# Reshaping a minibinder for a Rhodospirillales protein

A phenylalanine stands out on one strand of the target, where a helix and a loop of the binder both meet it. Around it lies a site built mostly of strands, mixing hydrophobic patches with charged groups, many of them glutamates. The target is an organic solvent tolerance-like N-terminal domain-containing protein from unclassified Rhodospirillales, and the binder is a 69-residue minibinder.

Target sequence: MTRFLAKPAAALAALVAIFTAPAFADDAFTLRCRVTETETIDSGNPASRAHVFAATLDLKARKFYVFEDSARKYQSGRIEAIHAAGTEVVQLTPPSEFRHGTERVSASGLRLDLRTLVLSEDSILRDGRMTIETDWSGACAKATFRPLPAK

Starting binder: MKKLEDMTVDELVIIAYKLKYRIRYGNPGKEKIPRELIEVLEELISRNPDFPLFSYLPSLFFFRLEITA

Here is the predicted structure of the unmutated complex.
């Protein structure tokens, strides 16, 4: 009777080992993301749009690619450099500011939290008295690996 | 309008954002303006084959896909 009980414990130990396996053993992985873009003009009502896309990140090479699945017959995307890859956060794109006269666009840079897989960015366009705020926020999940496209 | 090749990167990015706004919120004749936005983005790309289009302009990257679908 006691020998039968030991077999369930061994099976549970195997399950625990599976759950404790490193989730980030590979330096390259593919994410599928669902992101809400919310755009607010001055203090008006916000408008939202969903974007569903896949992206492959290669943290060792510091490169990423966003797949253009909606245009499957023709892909014009580009392999882009990852701005900074920390252990907890990947800053995919740099903070930036573009200026011309009294007009400007500022963006915080696209960030991925490696623990939560939350992707986010904020940007602001100012044009005289008009302000347009654009916020990106959404969740990603690991997906079947798709390698970076060949150049 | 001055030639795109004579504009700075900053000018082109700001113009692209304003064109997106005009397409989304109140410009009749949308087909002309979407082509103009594509030309602005292509000018940015032509200056630097490694121009980080998604990185600088993720909203415009997906908006480009919408208007060319």
């Amino acid at each position: 009777m006691t020998r039968f009980l030991a077999k369930p414990a061994a099976a549970l130990a195997a399950l625990v080992a599976i759950f404790t396996a490193p989730a980030f053993a590979d330096d390259a992985f593919t994410l599928r993301c669902r992101v809400t873009e919310t755009e607010t003009i001055d203090s008006g009502n916000p408008a939202s749009r969903a974007h569903v896309f896949a992206a492959t990140l290669d943290l060792k090479a510091r490169k990423f690619y966003v797949f253009e699945d909606s245009a499957r017959k023709y892909q014009s995307g580009r392999i882009e450099a990852i701005h900074a890859a920390g252990t907890e956060v990947v800053q995919l794109t740099p903070p930036s500011e573009f200026r011309h006269g009294t007009e400007r666009v500022s963006a915080s840079g696209l960030r991925l939290d490696l623990r939560t897989l939350v992707l986010s960015e904020d940007s602001i366009l100012r044009d005289g008295r008009m302000t347009i705020e654009t916020d990106w926020s959404g969740a990603c999940a690991k997906a079947t690996f798709r390698p970076l496209p060949a150049k | 309008m001055k030639k795109l090749e004579d504009m700075t990167v900053d000018e082109l990015v700001i113009i692209a954002y304003k064109l997106k706004y005009r397409i989304r919120y109140g410009n009749p004749g949308k087909e002309k303006i979407p082509r103009e936005l594509i030309e602005v983005l292509e000018e940015l790309i032509s200056r630097n084959p490694d121009f980080p289009l998604f990185s600088y302009l993720p909203s415009l990257f997906f908006f480009r896909l919408e208007i060319t679908a």

All structures and binding changes here are computed, and none is confirmed by measurement. Each round makes two mutations in the template, the best design so far, so neither can take sole credit or blame. Mutations always belong to the binder, and target residues are identified as such.

## Round 1: D50Y and F54D

With the loop mutations D50Y and F54D, predicted binding is about unchanged. Position 50 only grazes target R78 either way. F54 rests against the target's F64, V66 and L110, whereas aspartate finds no lasting partner. Losing hydrophobic packing is usually costly, and the contacts do not explain this tolerance. The starting design remains the template.

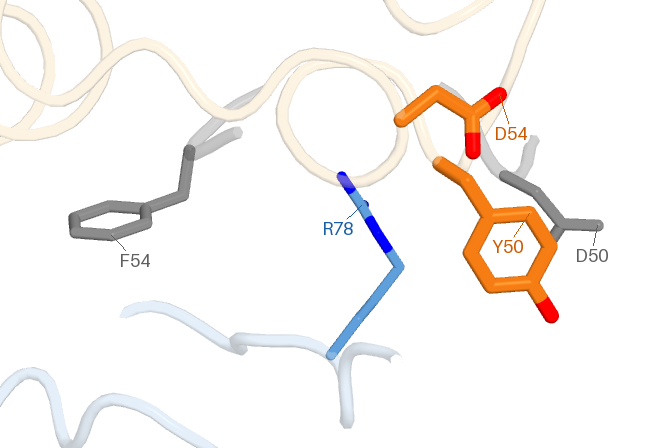
F54D and D50Y near target R78, with the old binder laid onto the new pose, old side chains in gray, new ones in orange and target residues in blue. In every panel, a dashed line is a polar contact in that particular model; the text follows the consensus of the predictions, so the two can differ.

## Round 2: R24L and D50I

R24L in helix 1 and D50I in the loop have an essentially neutral predicted effect. R24 forms salt bridges with target E37 and E39 but also lies beside the target's positive R49. Leucine removes both attraction and repulsion, which may partly cancel. I50 has no stable contact, while binder L57 gains packing on target F98. Neither mutation is kept.

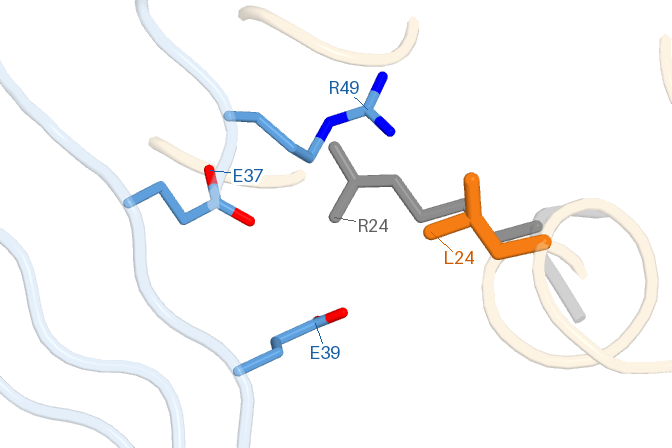
R24L beside target E37, E39 and R49.

## Round 3: L65A and E66N

Helix 3 receives L65A and E66N, and predicted binding stays about level. Alanine gives up the leucine's contact with target E68, and position 66 remains at the fringe of target R49. Both side chains seem to contribute little in this design, and the template stands.

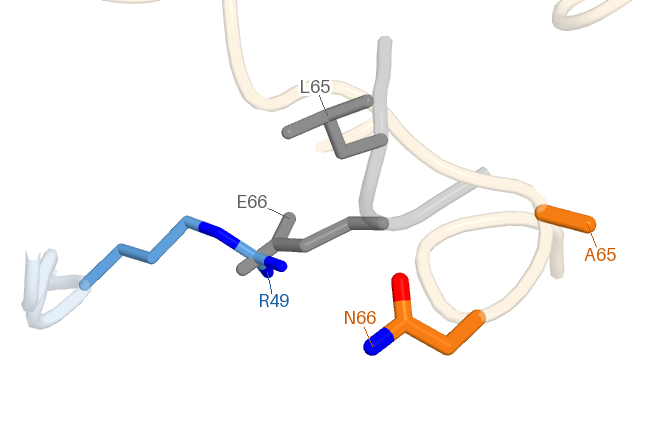
L65A and E66N near target R49, with the old binder laid onto the new pose.

## Round 4: R24Y and S55T

Pairing R24Y with the loop mutation S55T leaves predicted binding much the same. Tyrosine replaces two salt bridges with a hydrogen bond to target E37 and packing against target E39 and R49. Threonine lies against target T93 and P94 but lacks the serine's hydrogen bonds. These trades may roughly balance, and neither is adopted.

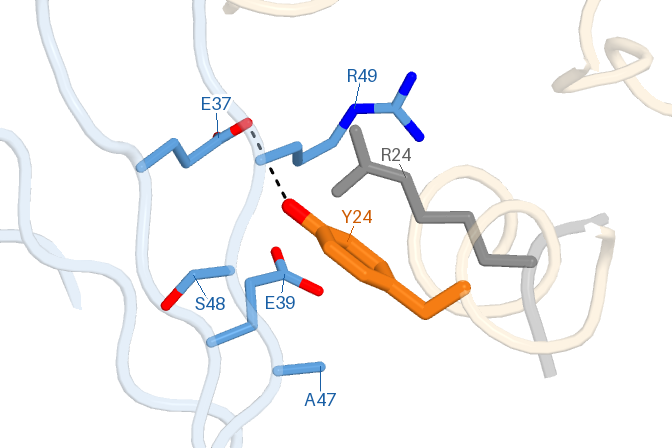
R24Y among target E37, E39, A47, S48 and R49.

## Round 5: F54M and R64F

F54M in the loop and R64F in helix 3 make little difference to predicted binding. Methionine leaves the hydrophobic patch that F54 occupies, and the new phenylalanine offers nothing in place of the arginine's salt bridge to target E68. A fresh contact between binder I38 and target Y74 may compensate. The template stays.

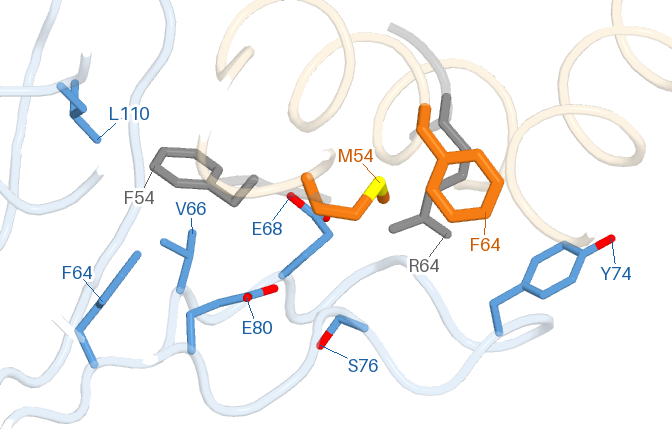
F54M and R64F with target residues including F64, V66, E68, E80 and L110.

## Round 6: Y17V and F61W

With Y17V in helix 1 and F61W in helix 3, predicted binding is improved. Y17 touches target V105 and hydrogen-bonds to target S123; the smaller valine instead meets target L125, a natural aliphatic partner. Tryptophan retains the contact with target V66 and exchanges target E68 for Y74 and Q75. Either the compact valine or the broader ring could be responsible. Both enter the template.

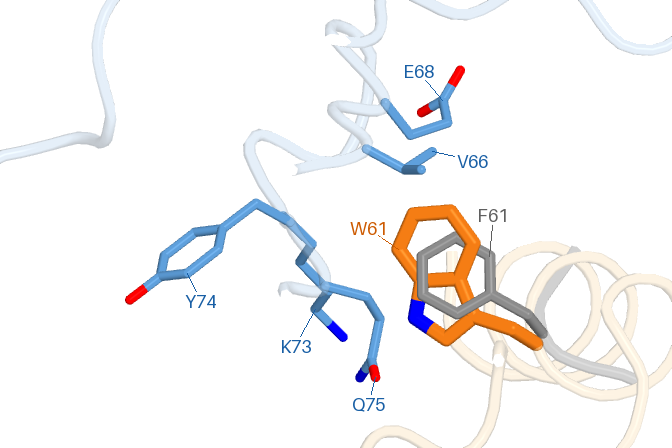
F61W near target V66, E68, K73, Y74 and Q75.

## Round 7: E11K and F54G

The predicted effect of E11K in helix 1 together with F54G is negative. Lysine stays against target H100 and adds a salt bridge to target E103. Glycine, however, sheds nearly all the packing of F54, and the binder shifts. Since aspartate and methionine are tolerated at 54, added loop flexibility or the charge reversal at 11 is a likelier cause than lost packing alone. Both are discarded.

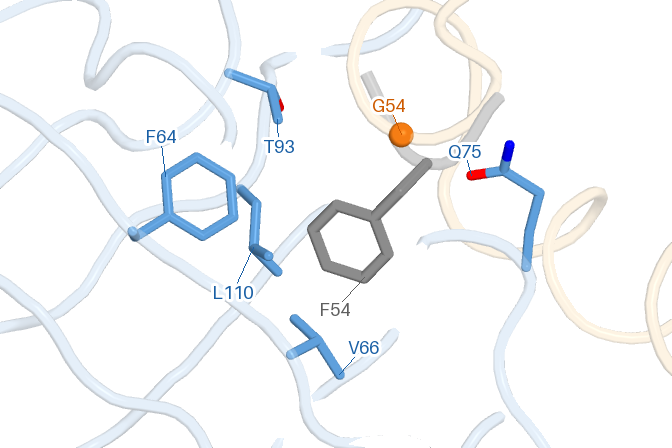
F54G beside target F64, V66, Q75, T93 and L110.

## Round 8: E11Q and F54L

At the same positions, E11Q and F54L leave predicted binding roughly unchanged. Glutamine keeps the packing on target H100 and hydrogen-bonds to it. Of the phenylalanine's partners, leucine retains only target F64, again suggesting that position 54 does not require a ring. The round 6 template continues.

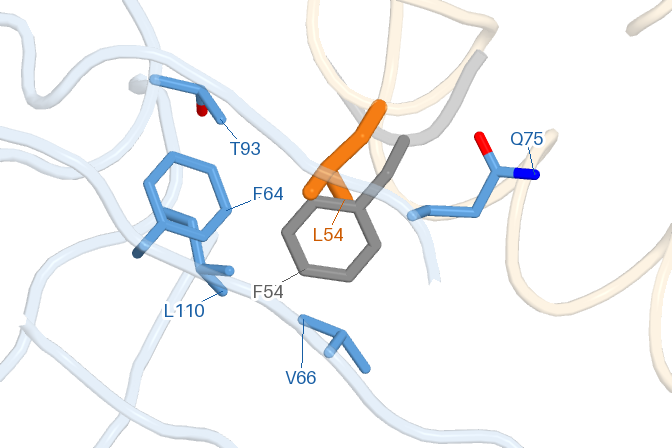
F54L beside target F64, V66, Q75, T93 and L110.

## Round 9: L57G and E66S

L57G in the loop and E66S in helix 3 reduce predicted binding. Both original side chains make only glancing contacts, L57 around target V105 and E66 near target R49 and H51. Yet the binder moves, separating I14 from target F98 and breaking the R24 salt bridge to target E37. Glycine may loosen a loop that positions the other contacts. The pair is dropped.

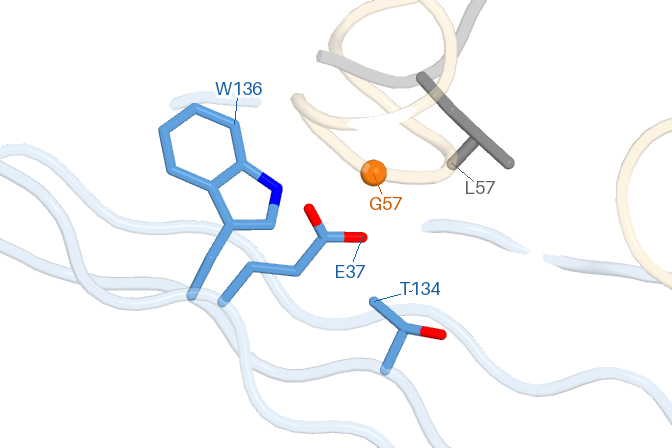
L57G near target E37, T134 and W136, with the old binder laid onto the new pose.

## Round 10: N27K and Y56L

Two loop mutations, N27K and Y56L, have a positive predicted effect. Position 27 has no persistent target contact before or after. Leucine, like tyrosine, leans on target F98, while binder F51 now reaches target P94 and binder P58 reaches target E121. A smaller nonpolar side chain may let the loop settle more comfortably. Both mutations are carried forward.

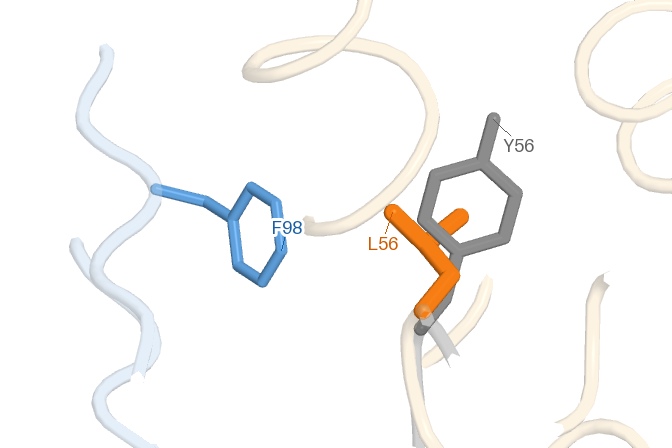
Y56L against target F98.

## Round 11: I14F and P52H

After I14F in helix 1 and P52H in the loop, predicted binding is greatly reduced. Phenylalanine keeps the isoleucine's partners, target R99, H100 and E103, and adds target R104 and V105. But binder E11 loses its hydrogen bond to target H100, and histidine forfeits the proline's contact with target Q75. Crowding under the helix or a less rigid loop could outweigh the extra packing. The template is retained.

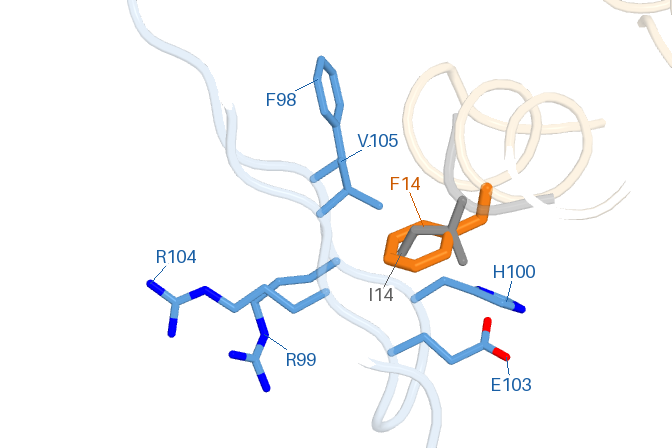
I14F among target F98, R99, H100, E103, R104 and V105.

## Round 12: F51M and P58R

F51M in the loop and P58R in helix 3 have a strongly negative predicted effect. P58 nestles against the target's L110, E121 and W136; arginine instead pairs with target E80, and the binder is displaced. Methionine also loses the phenylalanine's contact with target P94. The spot under P58 probably suits a compact residue better than a long, charged one. Neither mutation survives.

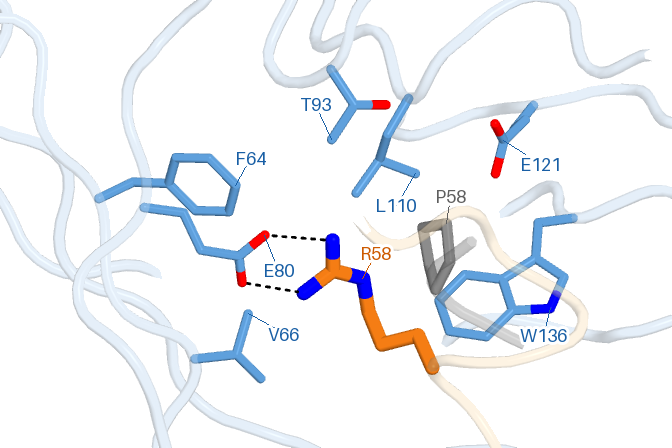
P58R with target residues including E80, L110, E121 and W136.

## Round 13: R24W and L56V

Combining R24W with L56V reduces predicted binding. Tryptophan spreads over target E39, A47, S48 and R49 but cannot form salt bridges. Valine still touches target F98. Because leucine and tyrosine are tolerated at 24 in the starting design, lost charge is an incomplete explanation; the tryptophan's bulk or the valine's shorter reach may matter. The template holds.

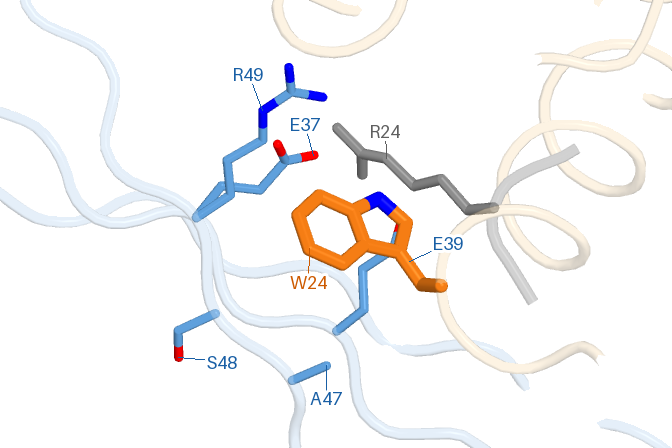
R24W among target E37, E39, A47, S48 and R49.

## Round 14: I33A and S55A

When I33A in helix 2 accompanies S55A in the loop, predicted binding is improved. Position 33 stays out of the interface. Where serine merely brushes the surface, A55 packs against target L92 and T93 and makes a backbone-to-backbone hydrogen bond with target L110. A small nonpolar side chain may allow a closer approach, consistent with the lack of gain from threonine in round 4. Both alanines join the template.

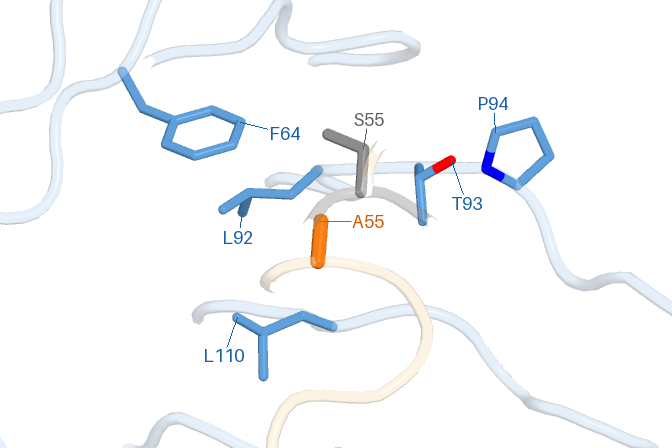
S55A near target F64, L92, T93, P94 and L110.

## Round 15: Y25R and L65Y

Y25R in helix 1 and L65Y in helix 3 sharply reduce predicted binding. Y25 hydrogen-bonds to target E39 and lies across target E39 and I41. Arginine keeps both partners, now with a salt bridge, and position 65 still meets target E68. Further along helix 1, however, V13 and I14 lose contact with target V105, so the helix may sit less well. The pair is set aside.

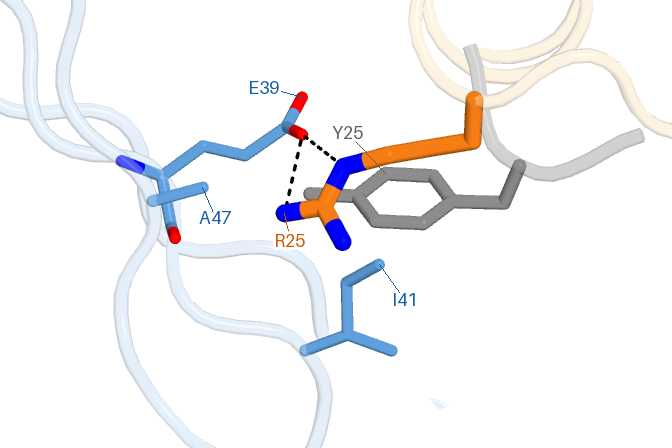
Y25R beside target E39, I41 and A47.

## Round 16: V9A and R24I

For V9A and R24I, both in helix 1, the predicted effect is negative. Alanine loses the valine's contact with target F98, and isoleucine abandons the salt bridges to target E37 and E39. The similar R24L is tolerated in round 2, so the cost may come from V9A, from placing a beta-branched residue in the helix, or from the altered template. Neither is kept.

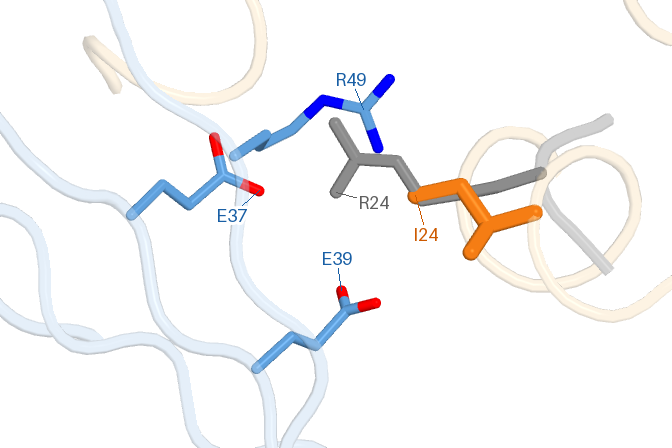
R24I beside target E37, E39 and R49.

## Round 17: K20T and F63Y

With K20T in helix 1 and F63Y in helix 3, predicted binding falls steeply. K20 forms salt bridges with target E37 and E39, which the short, neutral threonine cannot replace. Position 63 just skims target R49 with either ring. Loss of the lysine's charge pairing is the more plausible cause, and the template is left alone.

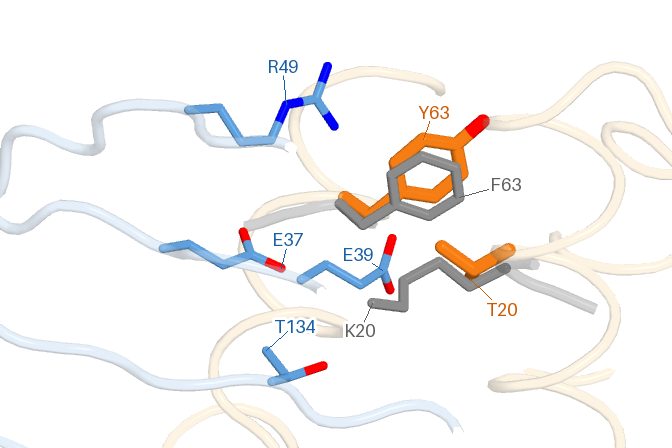
K20T and F63Y with target E37, E39, R49 and T134.

## Round 18: V17A and L56F

V17A and L56F together have a large negative predicted effect. Valine spans target V105 and L125, but alanine reaches only the latter. In this template L56 fits among the target's T93, S96, F98 and A107, and phenylalanine keeps just S96 and F98. Both positions appear to prefer a medium aliphatic side chain, and V17 and L56 stay.

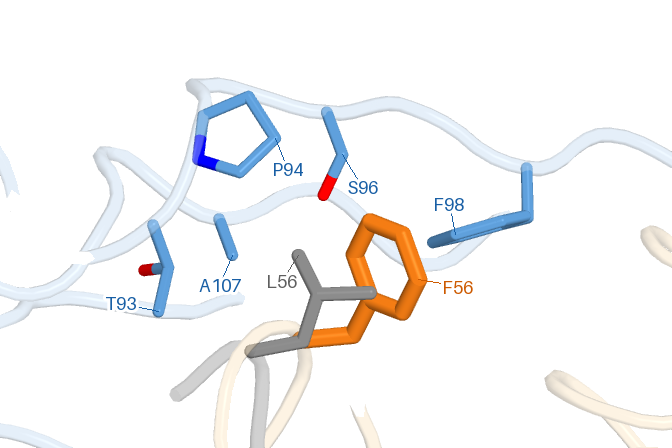
L56F among target T93, P94, S96, F98 and A107.

## Round 19: K18F and F51I

K18F in helix 1 and F51I in the loop leave predicted binding greatly reduced. Phenylalanine trades the lysine's salt bridge to target E103 for packing against target E103, L125, D127 and M130. Position 51 loses only a faint contact with target Q75. Covering acidic groups with a nonpolar ring probably costs more than the packing returns. The pair is rejected.

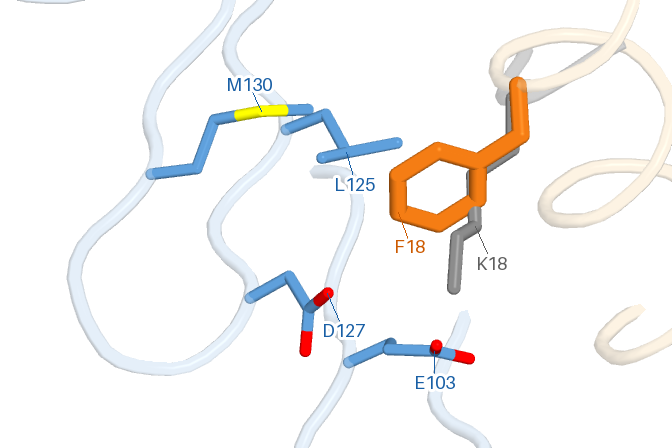
K18F near target E103, L125, D127 and M130.

## What this target wants from a binder

The best design is the round 14 template, carrying Y17V, N27K, I33A, S55A, Y56L and F61W. Its predicted binding is greatly improved over the start, and its interface is modelled with confidence.

Final binder: MKKLEDMTVDELVIIAVKLKYRIRYGKPGKEKAPRELIEVLEELISRNPDFPLFALLPSLWFFRLEITA

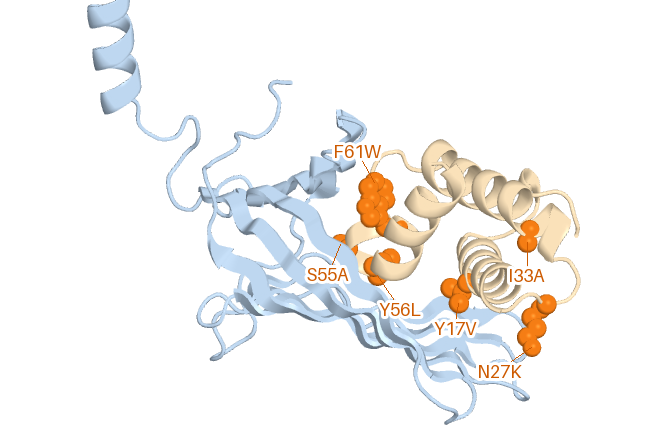
The final complex, with the target in pale blue, the binder in pale orange and side chains that differ from the start as orange spheres.

Along helix 1, the predictions favor aliphatic side chains at V9, V13, I14 and V17, covering the target's F98, V105 and L125. They also favor positive charge opposite the target's glutamates: K18 for target E103, and K20 for target E37 and E39, supported by the more replaceable R24. Y21 and Y25 add aromatic packing on target I41.

In the loop and helix 3, the favored pattern is a small A55 near target L92 and T93, a leucine at 56 against target F98, a compact P58 on target W136 and a broad W61 by target Q75. Position 54 is more forgiving than its contacts suggest.

Since mutations come in pairs, these individual preferences are inferences. With that caution, the predictions argue against glycine in the binding loop, bulky residues at 14 and 58, a ring at 56, alanine at 17, arginine at 25 and removal of either interface lysine, even when the replacement touches more of the target.